# Side-chain replacements in a nanobody against a Cystobacterineae serine/threonine protein kinase

Target, a serine/threonine protein kinase from Cystobacterineae (possibly a single domain): MRIIKRSLLCLCGALLLTTSFGCPATGAGRVALRPDGTPGPEECPEEALKAMRYLRLSVGDSALATLDVNQTDTSPITLYDGPVESMLDEDLGPLESPTRLYGRVWTGGSQVVIRYYAAHPPGGDKVPICAVARLAKGQLKKLPGSKPGMAILEFSVAGVYTVNEFR

Starting nanobody, numbered sequentially rather than by an antibody scheme: QVQLVETGGGLVQPGGSLRLSCTASGFTVSTASMTWYRQAPGKQRELVAVIFGKTGNTNYTDSVRGRFTISRDNTKNMVYLQMNSLKPEDTAVYYCNVEKYDSWGQGTQVTVSS

A model of the two together, with the target as the first chain:
């Protein structure tokens, strides 16, 4: 038994690696889930807020997007927890179609949650953003047959809305 | 001010056809994606078809694919839903919607009954 890893005591100094046991969530999955399986609040990084202001991408700007670049022209579609690449089908403010959006999917709650963190316009640099997917004033509903980690959606398209924080 | 008005609903026998129209004002239909929804008695409103503003590309829910066609006439500022091979389960109030402006028409009733 490596109690020690334990020896975690030792090097907690600013250098930390303390974490041999409470290893901090480094990487994906840093957002804590609510009891209903949806992701909890998350701030939009200042870098993204600054980038969106420079681009004049305003909170509440919206556009329709294909949710999964690998499932175009299909309905219903299946999404899995984790990274997702969507594609704008129309301009989102100054972001021209077709701009690729990079985000994450959470399927554990009663509805699917998708948060976008970056956009990659054709011929340009990747830009940090904060946006969410929604449809018809609501969140994305799951069809029967969905399971934890996997959600079936009625439609392959949703609205993408620029936000200044994730609630 | 954005307004949407649906027309063309009615009573039709199974296997029949109807064409719904949505007249838009306050914006140009080619500048925003347009969507048809429907709501059957006792059910939640569901998406039926979308036409994207910039590209004109279309997509459909699986239950209507191959039977319904969404289209638009940019010169008349109208969006259409051609509904063929109608079934009793297509009975609903059909709504035109523009997501960008969170705007809806009042709906038009379609009843498919023998």
């Amino acid at each position: 038994m490596r109690i020690i890893k334990r020896s975690l005591l030792c090097l907690c100094g600013a250098l930390l690696l303390t974490t041999s046991f409470g290893c901090p969530a480094t990487g994906a999955g840093r957002v804590a889930l609510r009891p209903d399986g949806t992701p909890g609040p998350e701030e939009c990084p200042e870098e993204a807020l600054k980038a969106m202001r420079y681009l004049r991408l305003s909170v509440g700007d919206s556009a329709l997007a294909t949710l999964d670049v690998n499932q175009t022209d299909t309905s219903p579609i299946t999404l899995y927890d984790g990274p997702v690449e969507s594609m704008l089908d129309e301009d989102l403010g100054p972001l021209e179609s077709p701009t690729r959006l990079y985000g994450r999917v959470w399927t554990g709650g009663s509805q699917v949650v998708i948060r976008y963190y970056a956009a990659h316009p054709p011929g340009g640099d990747k830009v940090p953003i904060c946006a969410v997917a929604r449809l018809a004033k609501g969140q994305l509903k799951k069809l029967p047959g969905s399971k934890p980690g996997m959600a079936i959606l009625e439609f392959s398209v949703a609205g993408v809305y620029t936000v200044n924080e994730f609630r | 001010q954005v307004q949407l008005v649906e027309t063309g609903g009615g009573l039709v026998q199974p296997g029949g056809s109807l064409r719904l129209s949505c007249t838009a004002s306050g914006f140009t239909v080619s500048t925003a994606s347009m969507t048809w929804y429907r709501q059957a008695p006792g059910k939640q409103r569901e998406l039926v078809a979308v036409i994207f503003g910039k590209t004109g590309n279309t997509n459909y829910t699986d239950s209507v694919r191959g039977r319904f066609t969404i289209s638009r006439d940019n010169t008349k500022n109208m969006v259409y839903l051609q509904m063929n091979s109608l079934k009793p389960e297509d009975t609903a109030v059909y709504y035109c919607n523009v997501e960008k402006y969170d705007s809806w028409g009042q709906g038009t009733q379609v009843t498919v009954s023998s």

All structures and outcomes described here were predicted computationally, and none was measured.

## Design 1: Glu99 to Ile

Replacing Glu99 in the nanobody's CDR3 with Ile lowered predicted affinity relative to the starting design, the first reference. Glu99 had hydrogen-bonded to target Tyr161 and the backbone of target Ala136. An Ile side chain cannot form these bonds, which may have mattered in this background, but the variant could not be docked reliably.

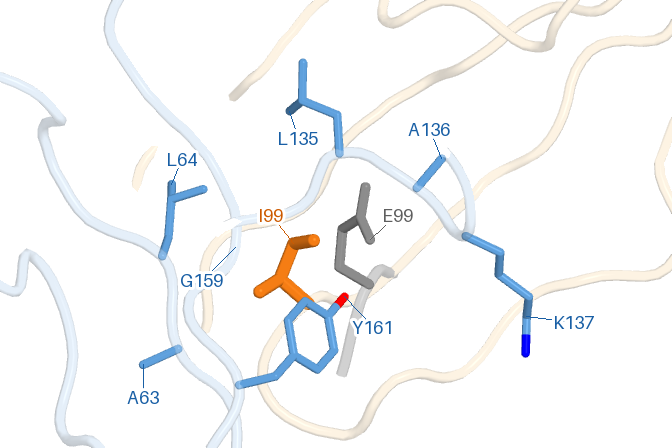
Glu99 to Ile near target Leu64, Ala136 and Tyr161, with the old side chain gray, the new one orange and target residues blue. Each close-up shows one of several predicted models, with close polar atoms joined by dashes; the description keeps to bonds found in a majority of the models.

## Design 2: Glu99 to Asp

With Asp in place of Glu99, the nanobody ranked worse than the reference. Asp preserved the charge but was one methylene shorter, perhaps too short to reach both target Ala136 and Tyr161. Its binding geometry remained uncertain.

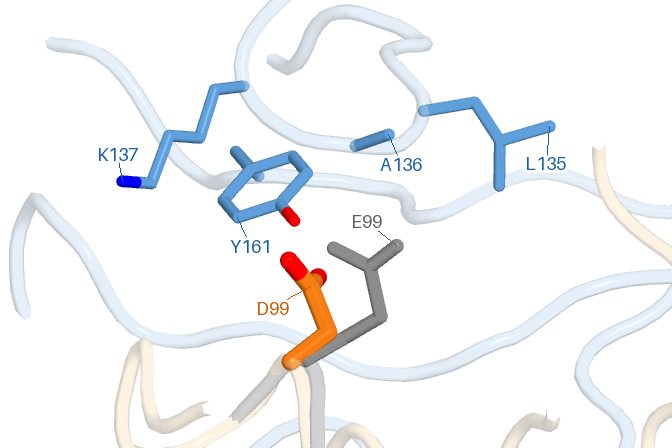
Glu99 to Asp, overlaid on the reference pose, with target Ala136 and Tyr161.

## Design 3: Ser33 to Lys

Ser33 to Lys, in CDR1, caused a large fall in predicted affinity. Ser33 had rested against target Leu64 and hydrogen-bonded to target Glu90 through both side chain and backbone. Although Lys complemented the charge of Glu90, no dependable complex emerged, suggesting too little room for a long side chain.

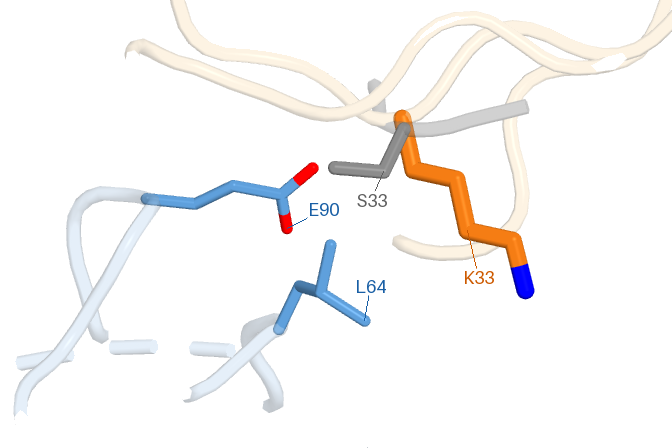
Ser33 to Lys beside target Leu64 and Glu90.

## Design 4: Thr55 to Ser and Asn59 to Phe

The CDR2 replacements Thr55 to Ser and Asn59 to Phe left predicted affinity about unchanged, and the reference was retained. Ser55 hydrogen-bonded to target Glu90, whereas Thr55 had lacked a stable partner. Phe59 lay against target Leu135, Phe155 and Val157 but gave up Asn's hydrogen bond to target Ser156. Nanobody Ser33 and Gln44 also lost hydrogen bonds, so gains and losses may have cancelled.

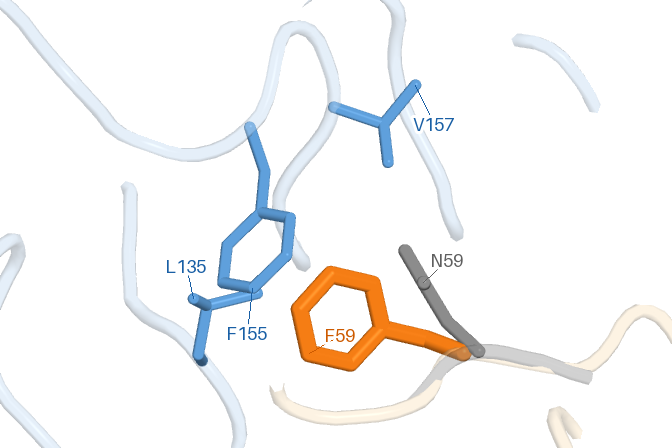
Asn59 to Phe, with the old nanobody overlaid on the new pose, near target Leu135, Phe155 and Val157.

## Design 5: Ser33 to Arg and Gly53 to Gln

A design combining Ser33 to Arg with Gly53 to Gln in CDR2 was far inferior by the score. Both replacements added bulk, one beside target Leu64 and Glu90, the other where Gly had made no lasting contact. Crowding was plausible, but the placement was unreliable and their effects could not be separated.

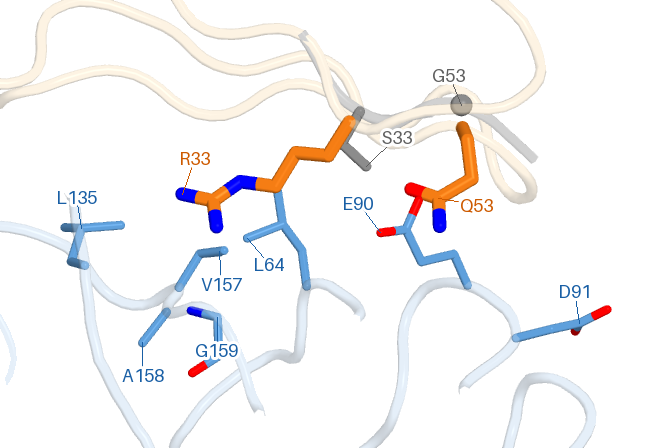
Ser33 to Arg and Gly53 to Gln, overlaid on the reference pose, near target Leu64, Glu90 and Asp91.

## Design 6: Thr55 to Ser and Asn59 to Gln

Predicted affinity rose when Thr55 to Ser was paired with Asn59 to Gln, and this design became the reference. Gln59 kept the hydrogen bond to target Ser156, although the contact with target Phe155 lapsed, and Ser55 had no consistent partner. Elsewhere, the backbone of nanobody Lys100 gained a hydrogen bond to target Glu90, while nanobody Leu47 left target Leu135. Since design 4 also carried Ser55, the comparison suggested that Gln suited position 59 better than Phe.

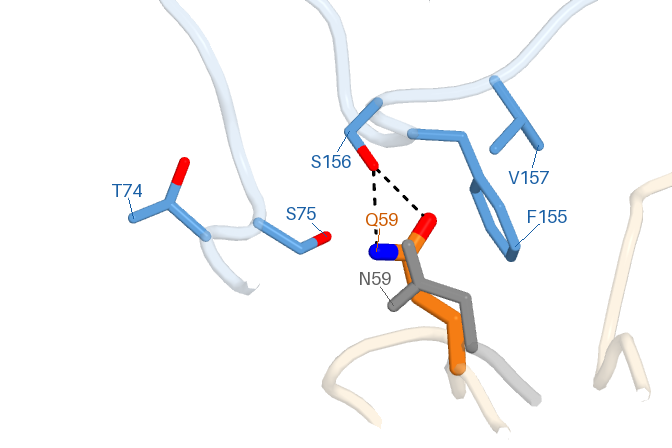
Asn59 to Gln with target Phe155, Ser156 and Val157.

## Design 7: Phe52 to Leu and Gln59 to Asn

Phe52 to Leu in CDR2, together with the reversion of Gln59 to Asn, ranked about level with the reference and was not adopted. Like Phe, Leu52 contacted target Asp89 and Val157, and Asn59 hydrogen-bonded to target Ser75 as well as Ser156. Nanobody Ser33 and Gly53 gained bonds to target Asp89, while the Lys100 bond to target Glu90 disappeared. The added hydrogen bonds thus brought no net predicted benefit.

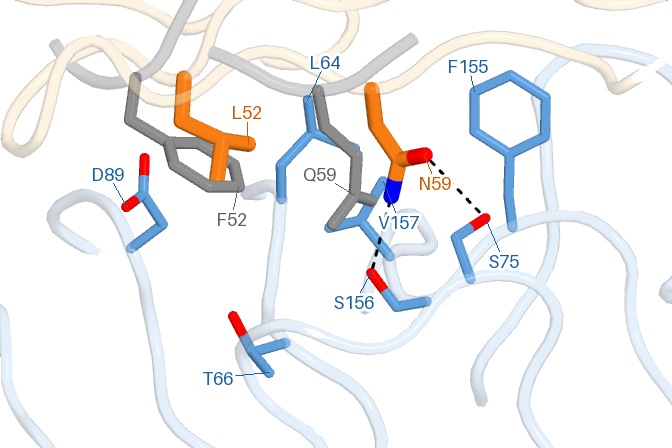
Phe52 to Leu and Gln59 to Asn with target Ser75, Asp89, Ser156 and Val157.

## Design 8: Ser33 to Ala and Lys100 to Arg

Together, Ser33 to Ala and Lys100 to Arg in CDR3 were expected to reduce affinity greatly. Both original residues had hydrogen-bonded to target Glu90 through their backbones, which either substitute could in principle still do. Loss of the hydroxyl or the bulk of the guanidinium may have disturbed this arrangement, but no trustworthy structure was available to distinguish them.

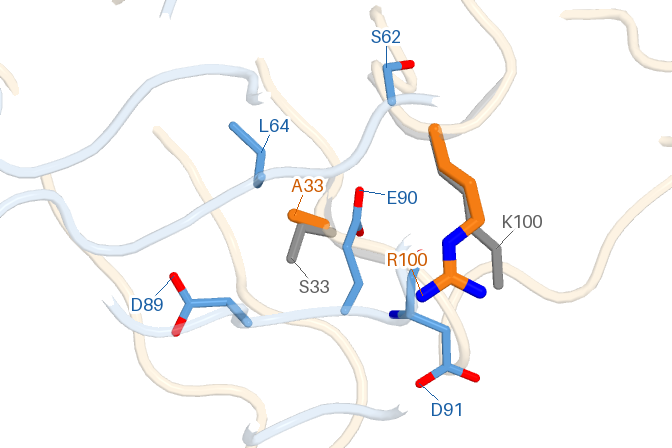
Ser33 to Ala and Lys100 to Arg, overlaid on the reference pose, near target Leu64 and Glu90.

## Design 9: Lys100 to Asp

Predicted affinity was much lower after the single replacement of Lys100 with Asp. Lys100 had lain against target Glu90, in a loop that also carried Asp89 and Asp91. Repulsion from this acidic stretch was a likely cause, although the variant's position was poorly defined.

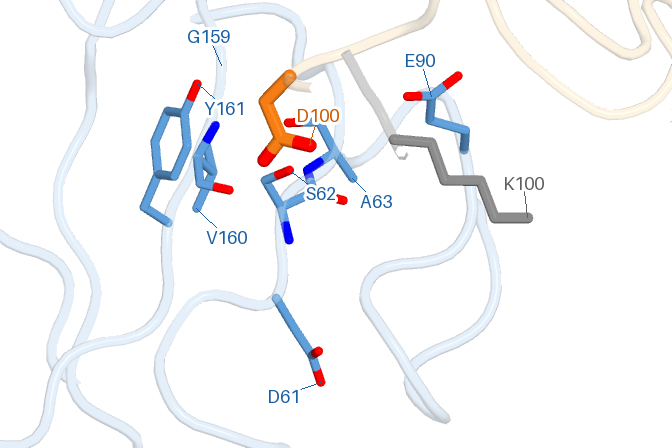
Lys100 to Asp, overlaid on the reference pose, with target Asp61, Ser62 and Glu90.

## Design 10: Glu99 to Asp and Asp102 to Val

The CDR3 pair Glu99 to Asp and Asp102 to Val ranked far worse. In the current reference, Glu99 lay against target Leu64, Gly159 and Tyr161, hydrogen-bonding to Tyr161 and, through its backbone, to target Ser62. Asp102 formed a salt bridge with target Lys137. Shortening residue 99 and placing a branched hydrophobe at 102 could each have contributed, and the complex was not modelled with confidence.

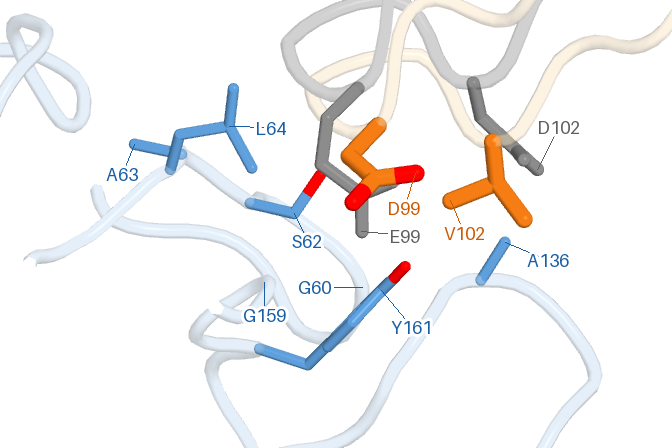
Glu99 to Asp and Asp102 to Val near target Ser62, Leu64, Gly159 and Tyr161.

## Design 11: Phe52 to Leu

On its own, Phe52 to Leu was superior by the score and became the reference. Leu52 stayed against target Asp89 but no longer reached Val157, while nanobody Leu47 regained target Leu135. The smaller side chain may have let neighboring surfaces settle together. This design differed from design 7 only at position 59, supporting Gln over Asn there.

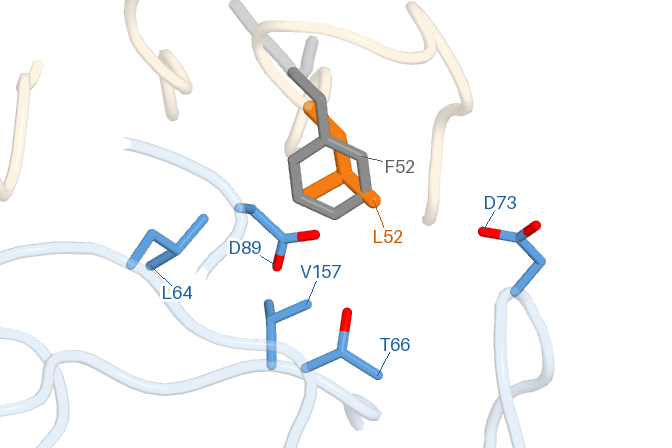
Phe52 to Leu near target Leu64, Asp89 and Val157.

## Design 12: Ser33 to Arg

Predicted affinity fell sharply with Ser33 to Arg alone. Ser33 had again been lodged against target Leu64, with its backbone bonded to target Glu90, and the variant had no convincing binding mode. As with Lys, excess length probably outweighed any attraction to the acidic loop.

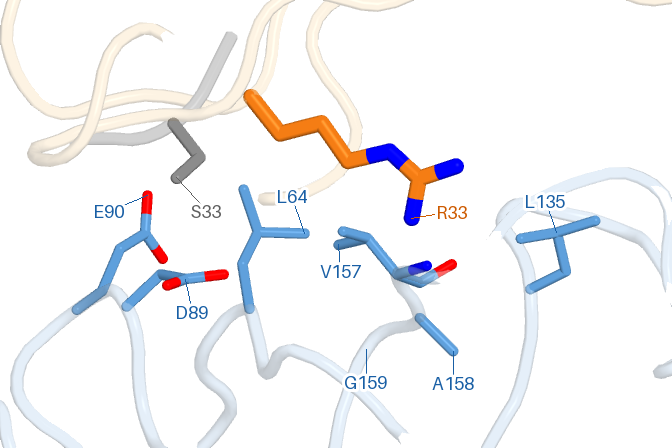
Ser33 to Arg near target Leu64, Asp89 and Glu90.

## Design 13: Gly53 to Ala and Asp102 to Gly

Gly53 to Ala combined with Asp102 to Gly was expected to enhance affinity, and both were carried into the new reference. Ala53 only grazed target Asp89, and Gly102 made marginal contact with target Ser62. The salt bridge to target Lys137 was lost, as was the contact of nanobody Leu47 with target Leu135. These contacts did not explain the gain. Altered loop flexibility was possible, but neither replacement was tested alone.

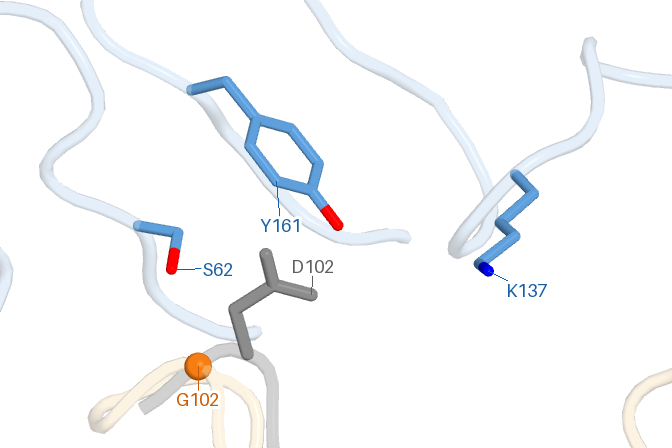
Asp102 to Gly with target Ser62, Lys137 and Tyr161.

## Design 14: Val50 to Leu and Leu52 to Ile

Two conservative CDR2 replacements, Val50 to Leu and Leu52 to Ile, gave essentially the same predicted affinity and were not kept. Residue 50 retained target Val157 but lost Phe155, and residue 52 retained target Asp89 but lost Val157, which it had contacted in this reference. Nanobody Thr61 also left target Phe155. New hydrogen bonds from nanobody Ser33 and Glu99, and renewed packing by Leu47, may have compensated.

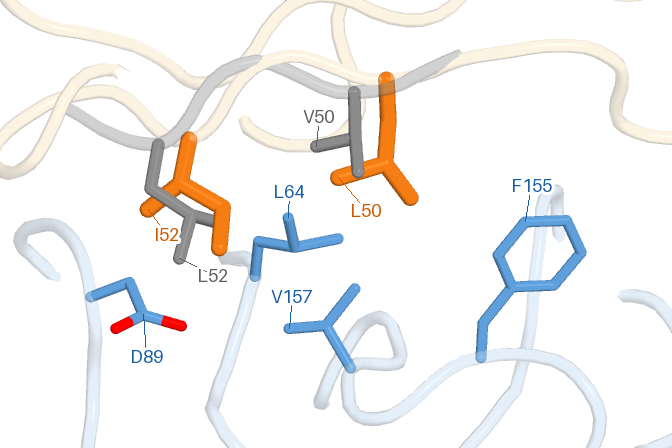
Val50 to Leu and Leu52 to Ile with target Asp89, Phe155 and Val157.

## Design 15: Glu99 to Ile

Introduced into the current reference, Glu99 to Ile raised predicted affinity, and the variant became the reference. Ile99 gave up the hydrogen bond to target Tyr161 but kept the backbone bond to target Ser62. It preserved packing against target Ala63, Leu64, Gly159 and Tyr161 and added Ala136. Nanobody framework residue Tyr37 gained a bond to the backbone of target Ala136 and contact with Lys137, while nanobody Gln59 reached target Val157.

The same replacement had ranked worse in design 1. The intervening changes had apparently seated residue 99 against a largely nonpolar surface, where a hydrocarbon side chain could fit without the cost of desolvating a carboxylate.

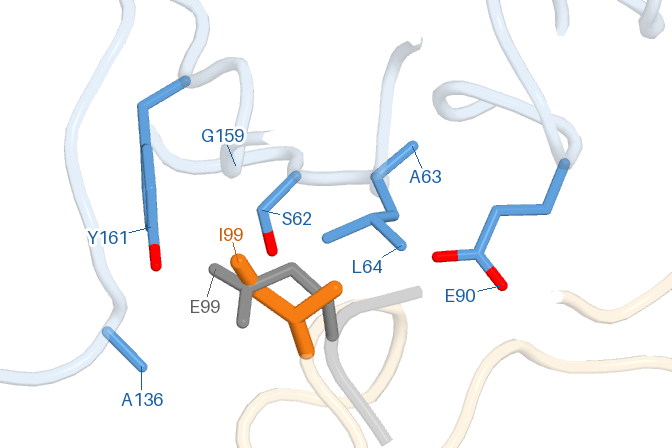
Glu99 to Ile with target Ser62, Ala63, Leu64, Ala136, Gly159 and Tyr161.

## Design 16: Gln59 to Tyr and Lys100 to Glu

The design carrying Gln59 to Tyr and Lys100 to Glu was markedly inferior by the score. Gln59 had bonded to both side chain and backbone of target Ser156 while contacting Phe155 and Val157, an arrangement a rigid ring might not reproduce. Glu100, like Asp earlier, would have brought negative charge near target Glu90. With the docking uncertain, neither cause was established.

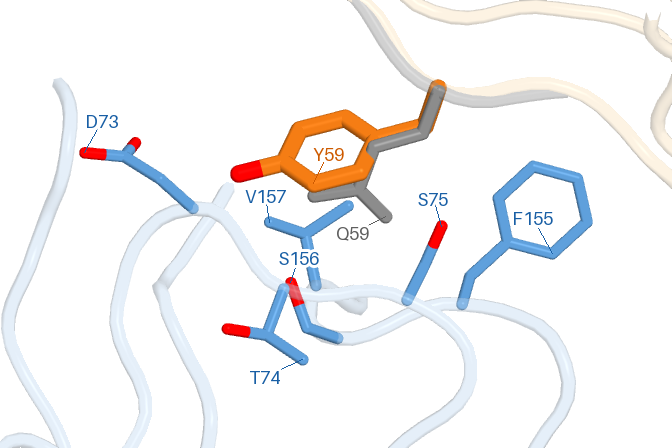
Gln59 to Tyr, overlaid on the reference pose, with target Phe155, Ser156 and Val157.

## Design 17: Asn57 to Pro and Ile99 to Gly

Asn57 to Pro in CDR2, combined with Ile99 to Gly, gave far lower predicted affinity. Pro57 merely brushed target Asp73, where Asn had made no persistent contact. Gly99 kept the backbone bond to target Ser62 but lost all the packing of Ile, and nanobody Tyr37, Arg45 and Trp104 lost contact with target Lys137. The vacated space was a plausible cause, although Pro may also have strained CDR2.

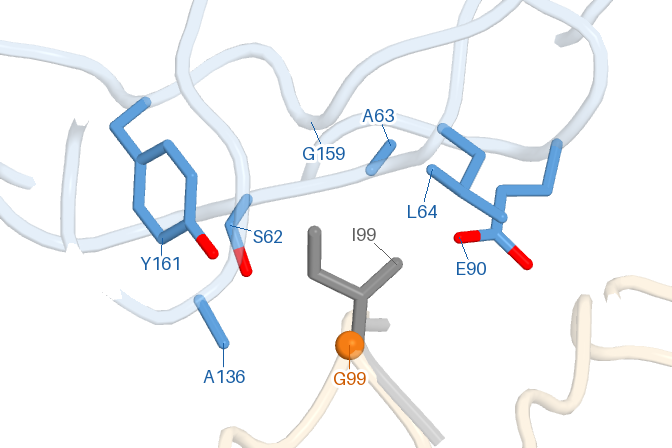
Ile99 to Gly with target Ala63, Leu64, Ala136, Gly159 and Tyr161.

## Final design and target preferences

Design 15 was the best overall and ranked far better than the start, with a confidently modelled interface. It carried Phe52 to Leu, Gly53 to Ala, Thr55 to Ser, Asn59 to Gln, Glu99 to Ile and Asp102 to Gly.

Final nanobody: QVQLVETGGGLVQPGGSLRLSCTASGFTVSTASMTWYRQAPGKQRELVAVILAKSGNTQYTDSVRGRFTISRDNTKNMVYLQMNSLKPEDTAVYYCNVIKYGSWGQGTQVTVSS

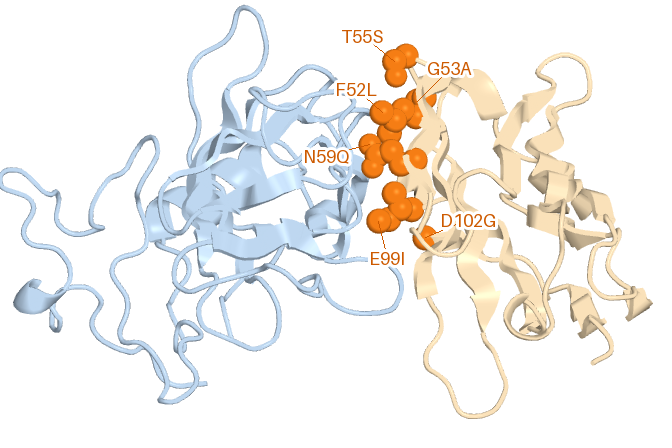
The final complex, with the target pale blue, the nanobody pale orange and side chains differing from the start as orange spheres.

The predictions favored filling the target surface formed by Ala63, Leu64, Ala136, Gly159 and Tyr161 with a branched hydrophobe, Ile99, though only once the other replacements were present. Beside it, nanobody framework residues Tyr37, Arg45 and Trp104 met target Lys137, and the salt bridge from position 102 appeared dispensable. Around target Phe155 and Val157, the preferred nanobody residues were aliphatic at 47, 50 and 52, with Leu outranking Phe at 52. Gln59 supplied an amide for target Ser156, while nanobody Thr61 and Asp62 hydrogen-bonded to target Glu154.

Near target Glu90, the predictions favored retaining the small Ser33 and the basic Lys100. They argued against long basic side chains at 33, acids at 100 and shortening residue 99. Close fit appeared to matter more than additional polar contacts, and a replacement rejected in one background could merit retesting in another.